Biochemist: A glutamine flanked by two histidines marks the site on our target, a cupin domain-containing protein from the TACK group.

The target sequence is MPVINAKEITGYLVPKPAERELKVVLAPQLGNYDKATILLSLIPPGSSTGLHQHGSDEIMYVVSGEGEAIEIVEGKQTVTKIKPGYVIRTTPGIQHEIKNTGSTTLELFCVFIPPLPTAGAVAEAINKAKEYYSTKRQ

The starting minibinder is QVRVRRVRVRRRRLPNGRVLYTVYLELDNGSYDFYSRYFDDDDDDDDDDDDRVVPLSEEELRKLLLLMV

Folding the sequences together gives this model.
Amino acid sequence: MPVINAKEITGYLVPKPAERELKVVLAPQLGNYDKATILLSLIPPGSSTGLHQHGSDEIMYVVSGEGEAIEIVEGKQTVTKIKPGYVIRTTPGIQHEIKNTGSTTLELFCVFIPPLPTAGAVAEAINKAKEYYSTKRQ
Amino acid sequence: QVRVRRVRVRRRRLPNGRVLYTVYLELDNGSYDFYSRYFDDDDDDDDDDDDRVVPLSEEELRKLLLLMV
């Protein structure tokens, strides 16, 4: 299927203290794209990703909601308010956190290059997406 | 499809009272990846090691990885 409604995909609910829903749209593990992991991250009010980093570059586009992007580079913290239309790019070595400071869901369209490995929350979210695709084909 | 061959966890206690966990992923294609996340430190423990490899049970590791993306 060349067109996907990402919002219909079954997501994985990450537990506290990084509570959010992850919907994997495209990934090598799904057999539908081999160059990146692409997912929606849905962060409820008052929640955040926590300050973290990973081995893939990440590009995030704010679809809806509002919040803050926090990054630490060489020990220096920067906090930027974000809203729809904003793009955030991170690379390995940059600790970052996305917080929902608004009253509605903060929705992010996220691209990871290279694709994320099959581990942790990503593995669970891939399994949820596989459940969705198997039922849609029937 | 790249599988994780080995996992190693490092914990580093920071001067600002935070603890950094880094999970190193050795992949079966010969490459490496990683996740890391800060946690607030509960400093009731007399452990003096500021940086060390931490042996986690399978359940502890699973819970830790669920907080990382």

How do they meet?

Structural biologist: The binder's third strand pairs with target residues L51 to G55, while its helix lies near target P15 and G120. All structures and outcomes here are computed predictions, untested by experiment. Each candidate is compared with the template, the best design so far, and every replacement is in the binder.

Biochemist: What about L66->V with V69->F? Helix residue L66 touches target Y12, P15 and G120, and terminal V69 touches F112 and V122.

Structural biologist: The candidate scores below the template, with no reliable binding mode. Valine may be too short or phenylalanine too bulky, but the effects can't be separated.

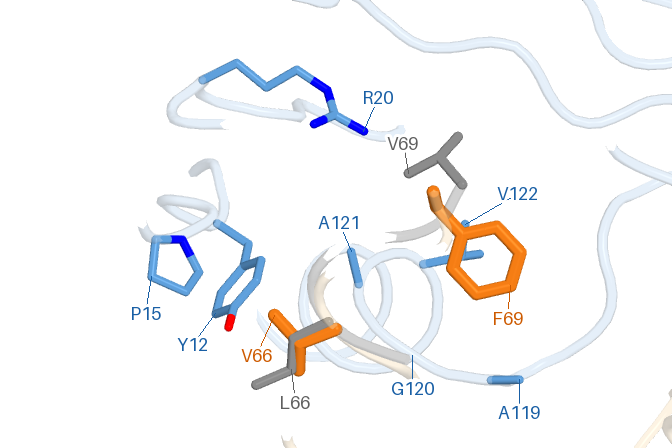
Binder replacements L66->V and V69->F near target Y12, P15 and V122, with old side chains gray, new ones orange and target residues blue. The close-ups each come from a single predicted structure, whose polar contacts are dashed; some don't hold up in repeat predictions, and the text doesn't count them.

Biochemist: And Y35->L with R37->S, on the third strand? Y35 rests against target H54, L116 and P117, and R37 against H52.

Structural biologist: That pair is computed to be unfavorable, and its placement is uncertain. Both side chains shrink, probably covering less of the target.

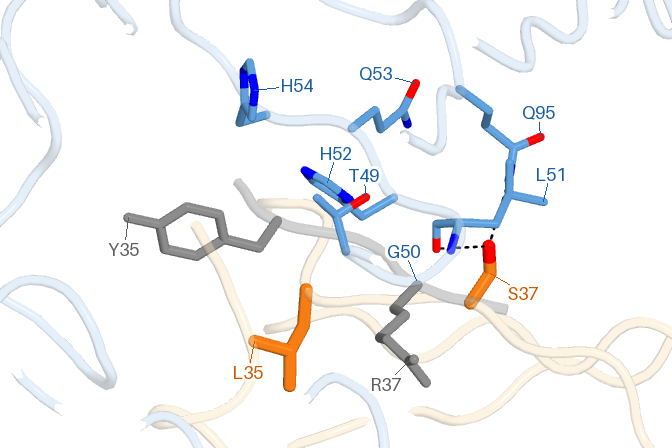
Binder Y35->L and R37->S beside target H52, Q53 and H54.

Biochemist: How about L66->R with L67->K? Both leucines meet target P15, with L66 also reaching Y12 and G120, and L67 reaching P17.

Structural biologist: It scores below the template and has no dependable pose. Charged groups are likely poor partners for these proline and tyrosine rings.

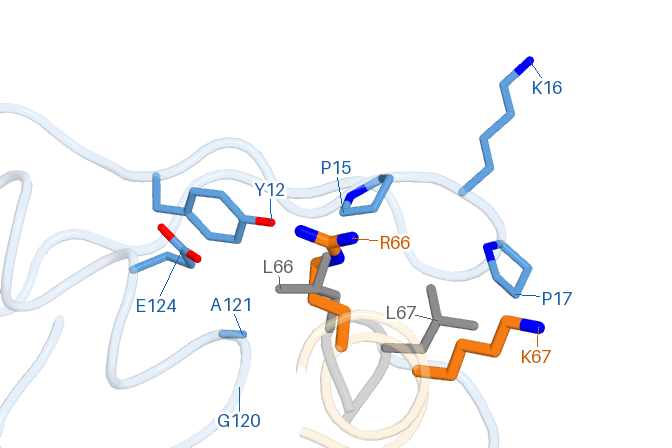
Binder L66->R and L67->K near target Y12, P15 and P17.

Biochemist: Take L25->F with V69->I. L25, on the second strand, contacts target P117, while V69 lies against F112 and V122.

Structural biologist: This scores above the template and takes its place. F25 adds target A119, I69 adds L22, and binder V2 gains a backbone hydrogen bond with T118. Slightly larger nonpolar groups may fill the space better, though neither earns the credit alone.

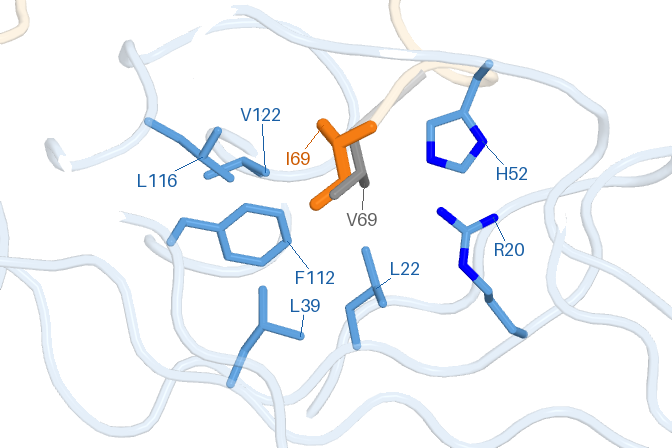
Binder V69->I among target L22, F112 and V122.

Biochemist: What of V2->A with F25->Q? V2, in the opening loop, touches target Q29 and bonds to T118 through its backbone. F25 covers P117 and A119.

Structural biologist: The result is computed to be strongly unfavorable, with no trustworthy complex. Both replacements remove nonpolar surface, which may loosen the hold on that target loop.

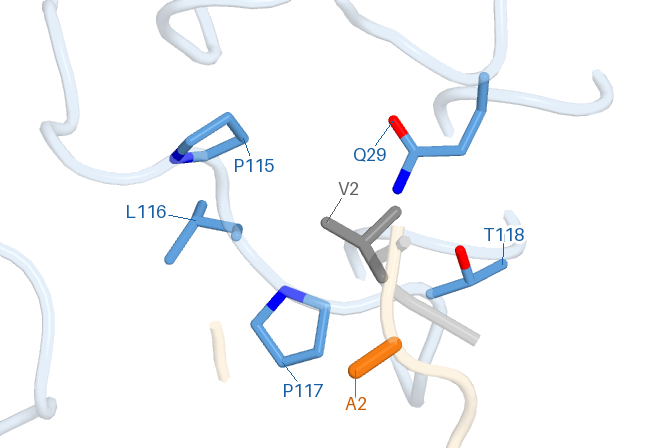
Binder V2->A near target Q29 and T118.

Biochemist: And S36->E? In the template, this third-strand serine pairs with target Q53 through the backbone.

Structural biologist: It is computed to be favorable, so E36 is carried forward. The pairing stays, and glutamate lies along Q53 while hydrogen bonding to both Q53 and Q95. Its length and carboxylate plausibly suit those amide donors. Nearby, binder Y35 shifts from target H54 and P117 to H52.

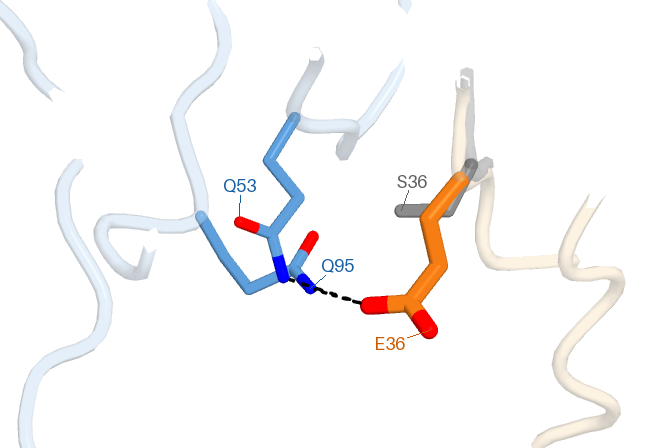
Binder S36->E with target Q53 and Q95.

Biochemist: What does M68->K do? That helix methionine nestles against target A119, A121 and V122.

Structural biologist: The candidate scores far below the template and cannot be placed with confidence. Lysine is similarly long, so the likely trouble is its charge on a nonpolar patch.

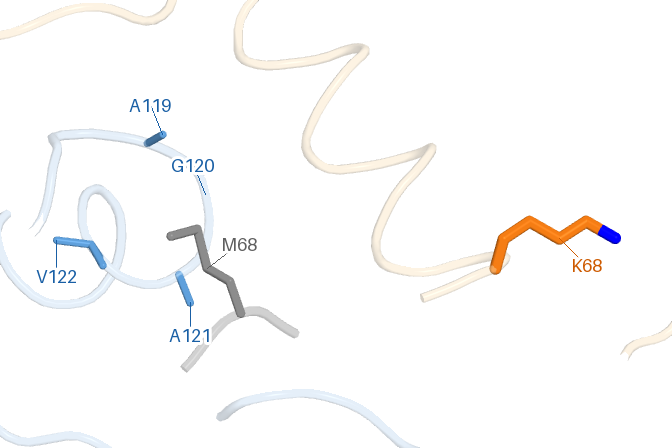
Binder M68->K, overlaid on the earlier design's pose, near target A119, A121 and V122.

Biochemist: Consider L27->W with E36->Q. L27, on the second strand, only grazes target P117, and E36 bonds to Q53 and Q95.

Structural biologist: Together they score far below the template, leaving the pose unresolved. Tryptophan may crowd the interface, or the neutral amide may accept hydrogen bonds less well than glutamate.

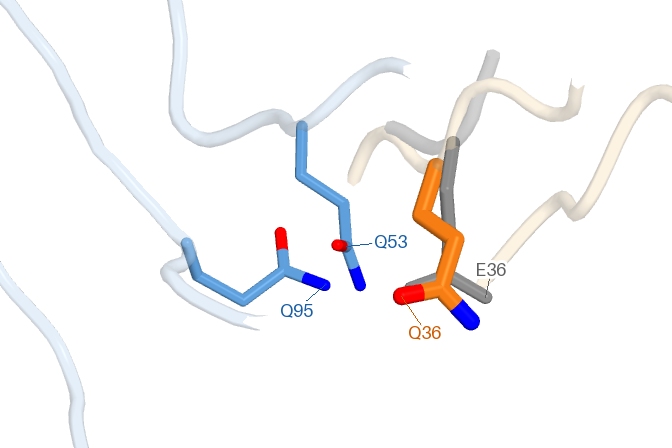
Binder E36->Q, overlaid on the earlier design's pose, beside target Q53 and Q95.

Biochemist: And L65->K? This helix leucine makes a backbone hydrogen bond with target A121.

Structural biologist: That is computed to be very unfavorable. The bond survives, but binder L66 loses its links to target Y12 and E124, and E36 lies less snugly against Q53. The contacts don't fully explain the drop, though leucine may help position the helix.

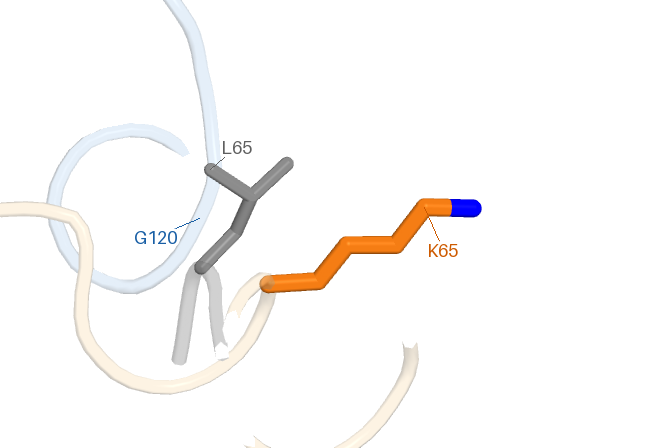
Binder L65->K near target G120.

Biochemist: What about D33->Q with D47->G? D33, on the third strand, bonds to the backbone of target G55. Loop residue D47 has no lasting target contact.

Structural biologist: The candidate scores about level with the template, which stays. Q33 keeps the G55 bond and reaches S56 and P117, while G47 makes no steady contact. Lost helix bonds to target A121 and Y12 may offset the gains.

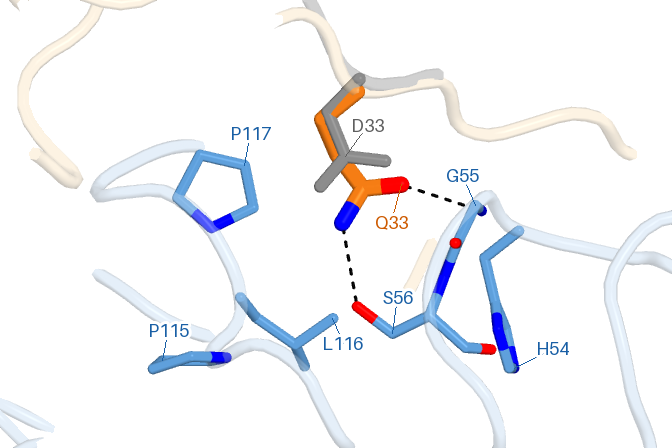
Binder D33->Q near target G55, S56 and P117.

Biochemist: Suppose D33->Q comes with V2->T. D33 has its bond to target G55, and V2 now touches P28, Q29 and P115 besides bonding to T118.

Structural biologist: The score is essentially unchanged, and neither is kept. Q33 again reaches S56 and P117. T2 retains the backbone bonds and trades nonpolar contacts for hydrogen bonds to Q29 and T118, perhaps an even exchange for a residue shaped like valine.

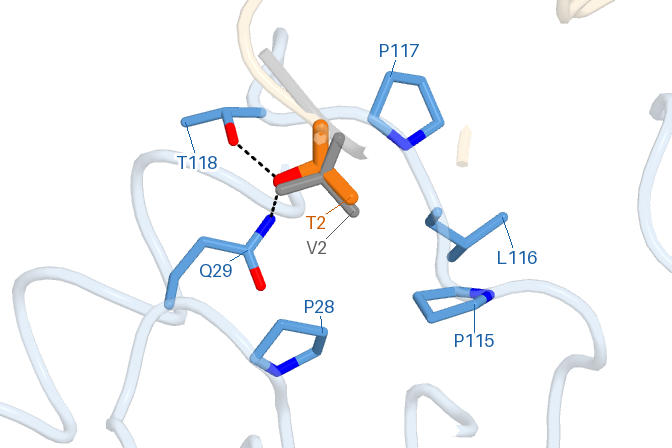
Binder V2->T among target P28, Q29, P115 and T118.

Biochemist: And V2->E with L65->F? V2 has those same target contacts, and L65 its backbone bond to A121.

Structural biologist: This one scores far below the template. E2 keeps a backbone bond with T118 but loses P28, Q29 and P115, while F65 keeps its bond and adds G120. Glutamate may fit badly between the prolines, although phenylalanine could also disturb the helix.

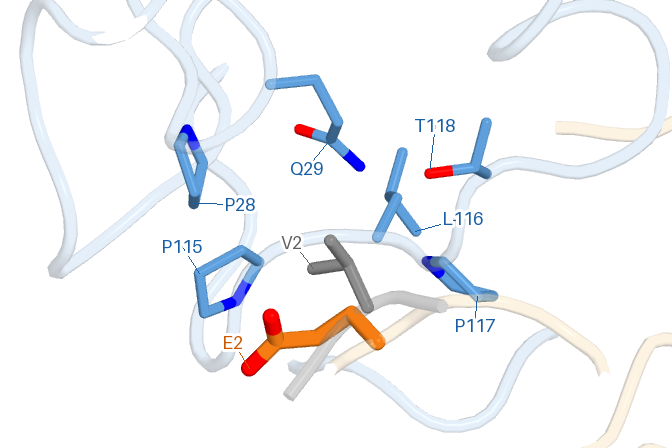
Binder V2->E near target P28, P115 and T118.

Biochemist: How does D33->E with L67->Q fare? D33 bonds to target G55, and L67 sits against P15 and P17.

Structural biologist: The pair is computed to be strongly unfavorable. E33 loses its bond and merely brushes the target. Q67 keeps P17 and bonds to the backbone of P15, K16 and A18. Those bonds may not repay the loss of leucine's nonpolar contact, but either replacement could be responsible.

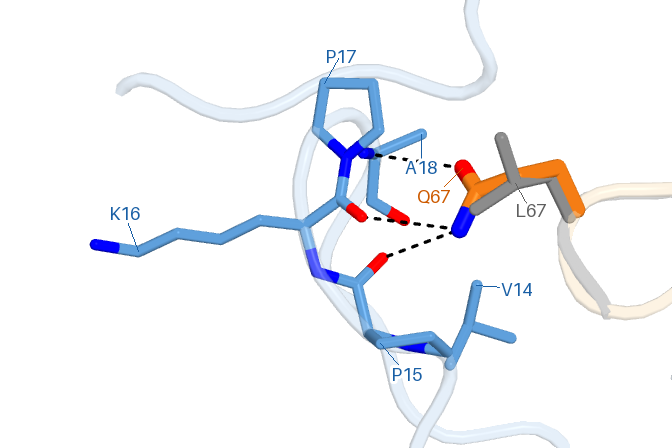
Binder L67->Q along target P15, K16, P17 and A18.

Biochemist: What about E36->H alone, where glutamate bonds to target Q53 and Q95?

Structural biologist: It scores far below the template, and no convincing pose emerges. A rigid ring probably cannot reproduce the carboxylate's bonding geometry.

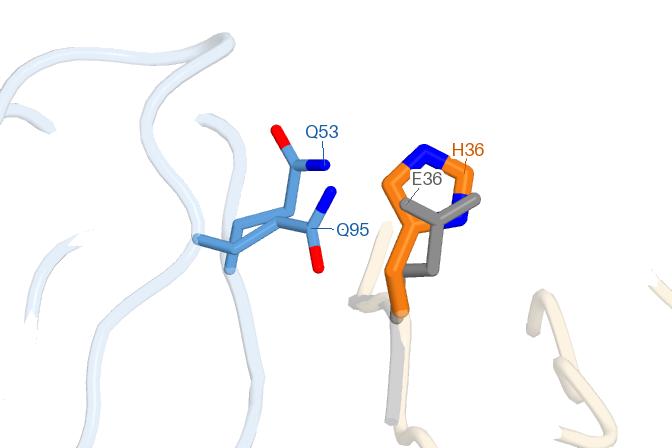
Binder E36->H beside target Q53 and Q95.

Biochemist: Take D33->L with Y35->M. D33 bonds to target G55, and Y35 leans on H52.

Structural biologist: The combination is computed to be very unfavorable. L33 touches G55 and P117 without the hydrogen bond, and M35 moves to L116 and P117. Binder V2 loses Q29, P115 and its backbone pairing with T118, so crowding around P117 may be displacing it.

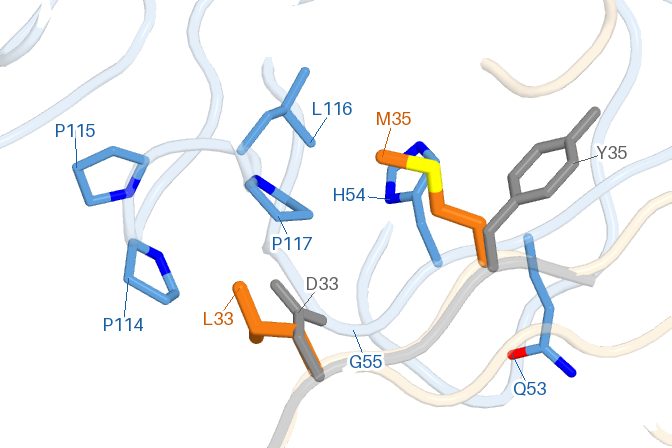
Binder D33->L and Y35->M near target G55, L116 and P117.

Biochemist: And F34->T? This third-strand ring covers target Q53, H54, G55 and P92, and its backbone pairs with G55.

Structural biologist: That scores far below the template, with no credible docking. Threonine suits strands, so the missing broad nonpolar surface is the likelier cause.

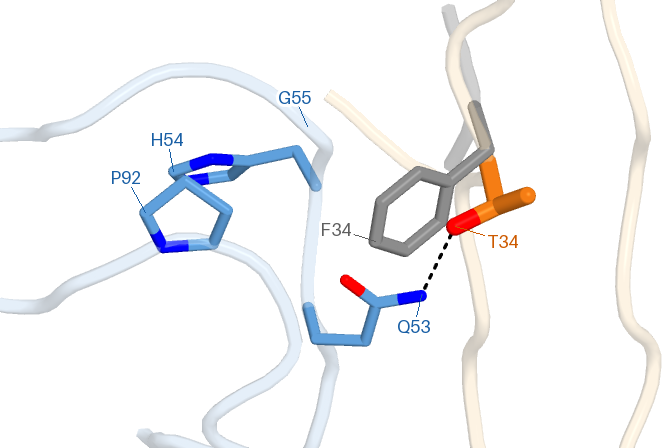
Binder F34->T near target Q53, H54, G55 and P92.

Biochemist: What happens with E36->Y, at the position facing target Q53 and Q95?

Structural biologist: Tyrosine is computed to be strongly unfavorable, and the binder's position is uncertain. Since small serine is tolerated and histidine is not, rings may simply fit poorly here.

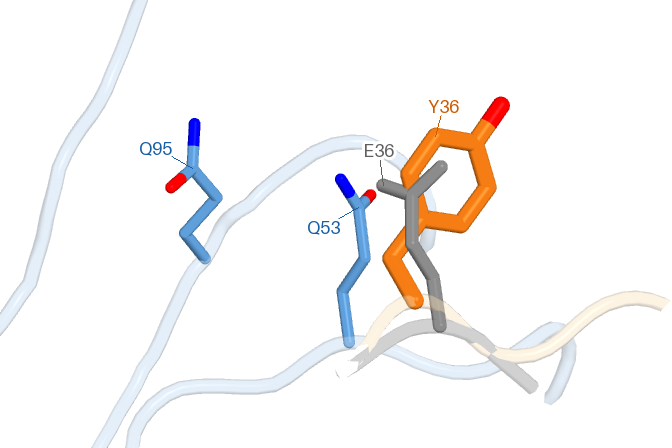
Binder E36->Y beside target Q53 and Q95.

Biochemist: And R3->E with Y35->M? R3, in the opening loop, has no persistent target contact, while Y35 touches H52.

Structural biologist: The candidate scores above the template and succeeds it. E3 touches and hydrogen bonds to target T118, M35 meets P117, and binder I69 gains H54, although D33 loses its G55 bond. Glutamate may help anchor the loop. Neither replacement is isolated, and M35's opposite outcome alongside L33 suggests that its companion matters.

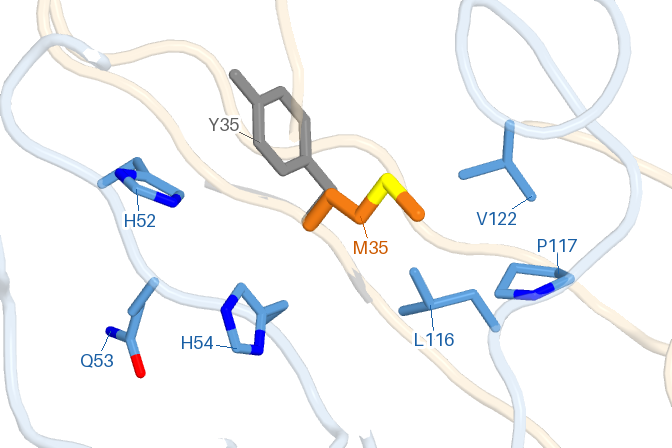
Binder Y35->M near target H52, H54 and P117.

Biochemist: Which design is best overall?

Structural biologist: That one, carrying R3->E, L25->F, Y35->M, S36->E and V69->I. It scores far above the start, with a confidently predicted interface.

Its sequence is QVEVRRVRVRRRRLPNGRVLYTVYFELDNGSYDFMERYFDDDDDDDDDDDDRVVPLSEEELRKLLLLMI

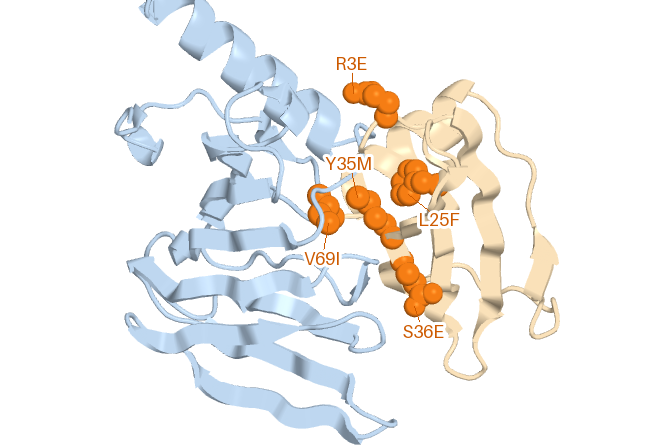
The final complex, with the target pale blue, the binder pale orange and side chains that differ from the start as orange spheres.

Biochemist: So what does this target want from a binder?

Structural biologist: The predictions favor a strand paired with target L51, Q53 and G55 through binder positions 38, 36 and 34. The clearest side-chain preferences are a broad nonpolar ring at 34, glutamate at 36 facing Q53 and Q95, and methionine over lysine at 68.

Paired replacements give softer guidance. They favor nonpolar F25 and M35 against target P117, valine or threonine at binder position 2, and E3 beside target T118. They also support leucines at 66 and 67 against the target's prolines, and I69 near target F112 and V122.

The predictions argue against positive charges at binder positions 65 to 68, rings at 36 and a small polar residue at 34. Extra hydrogen bonds alone do not ensure better predicted binding, particularly where they displace nonpolar contact.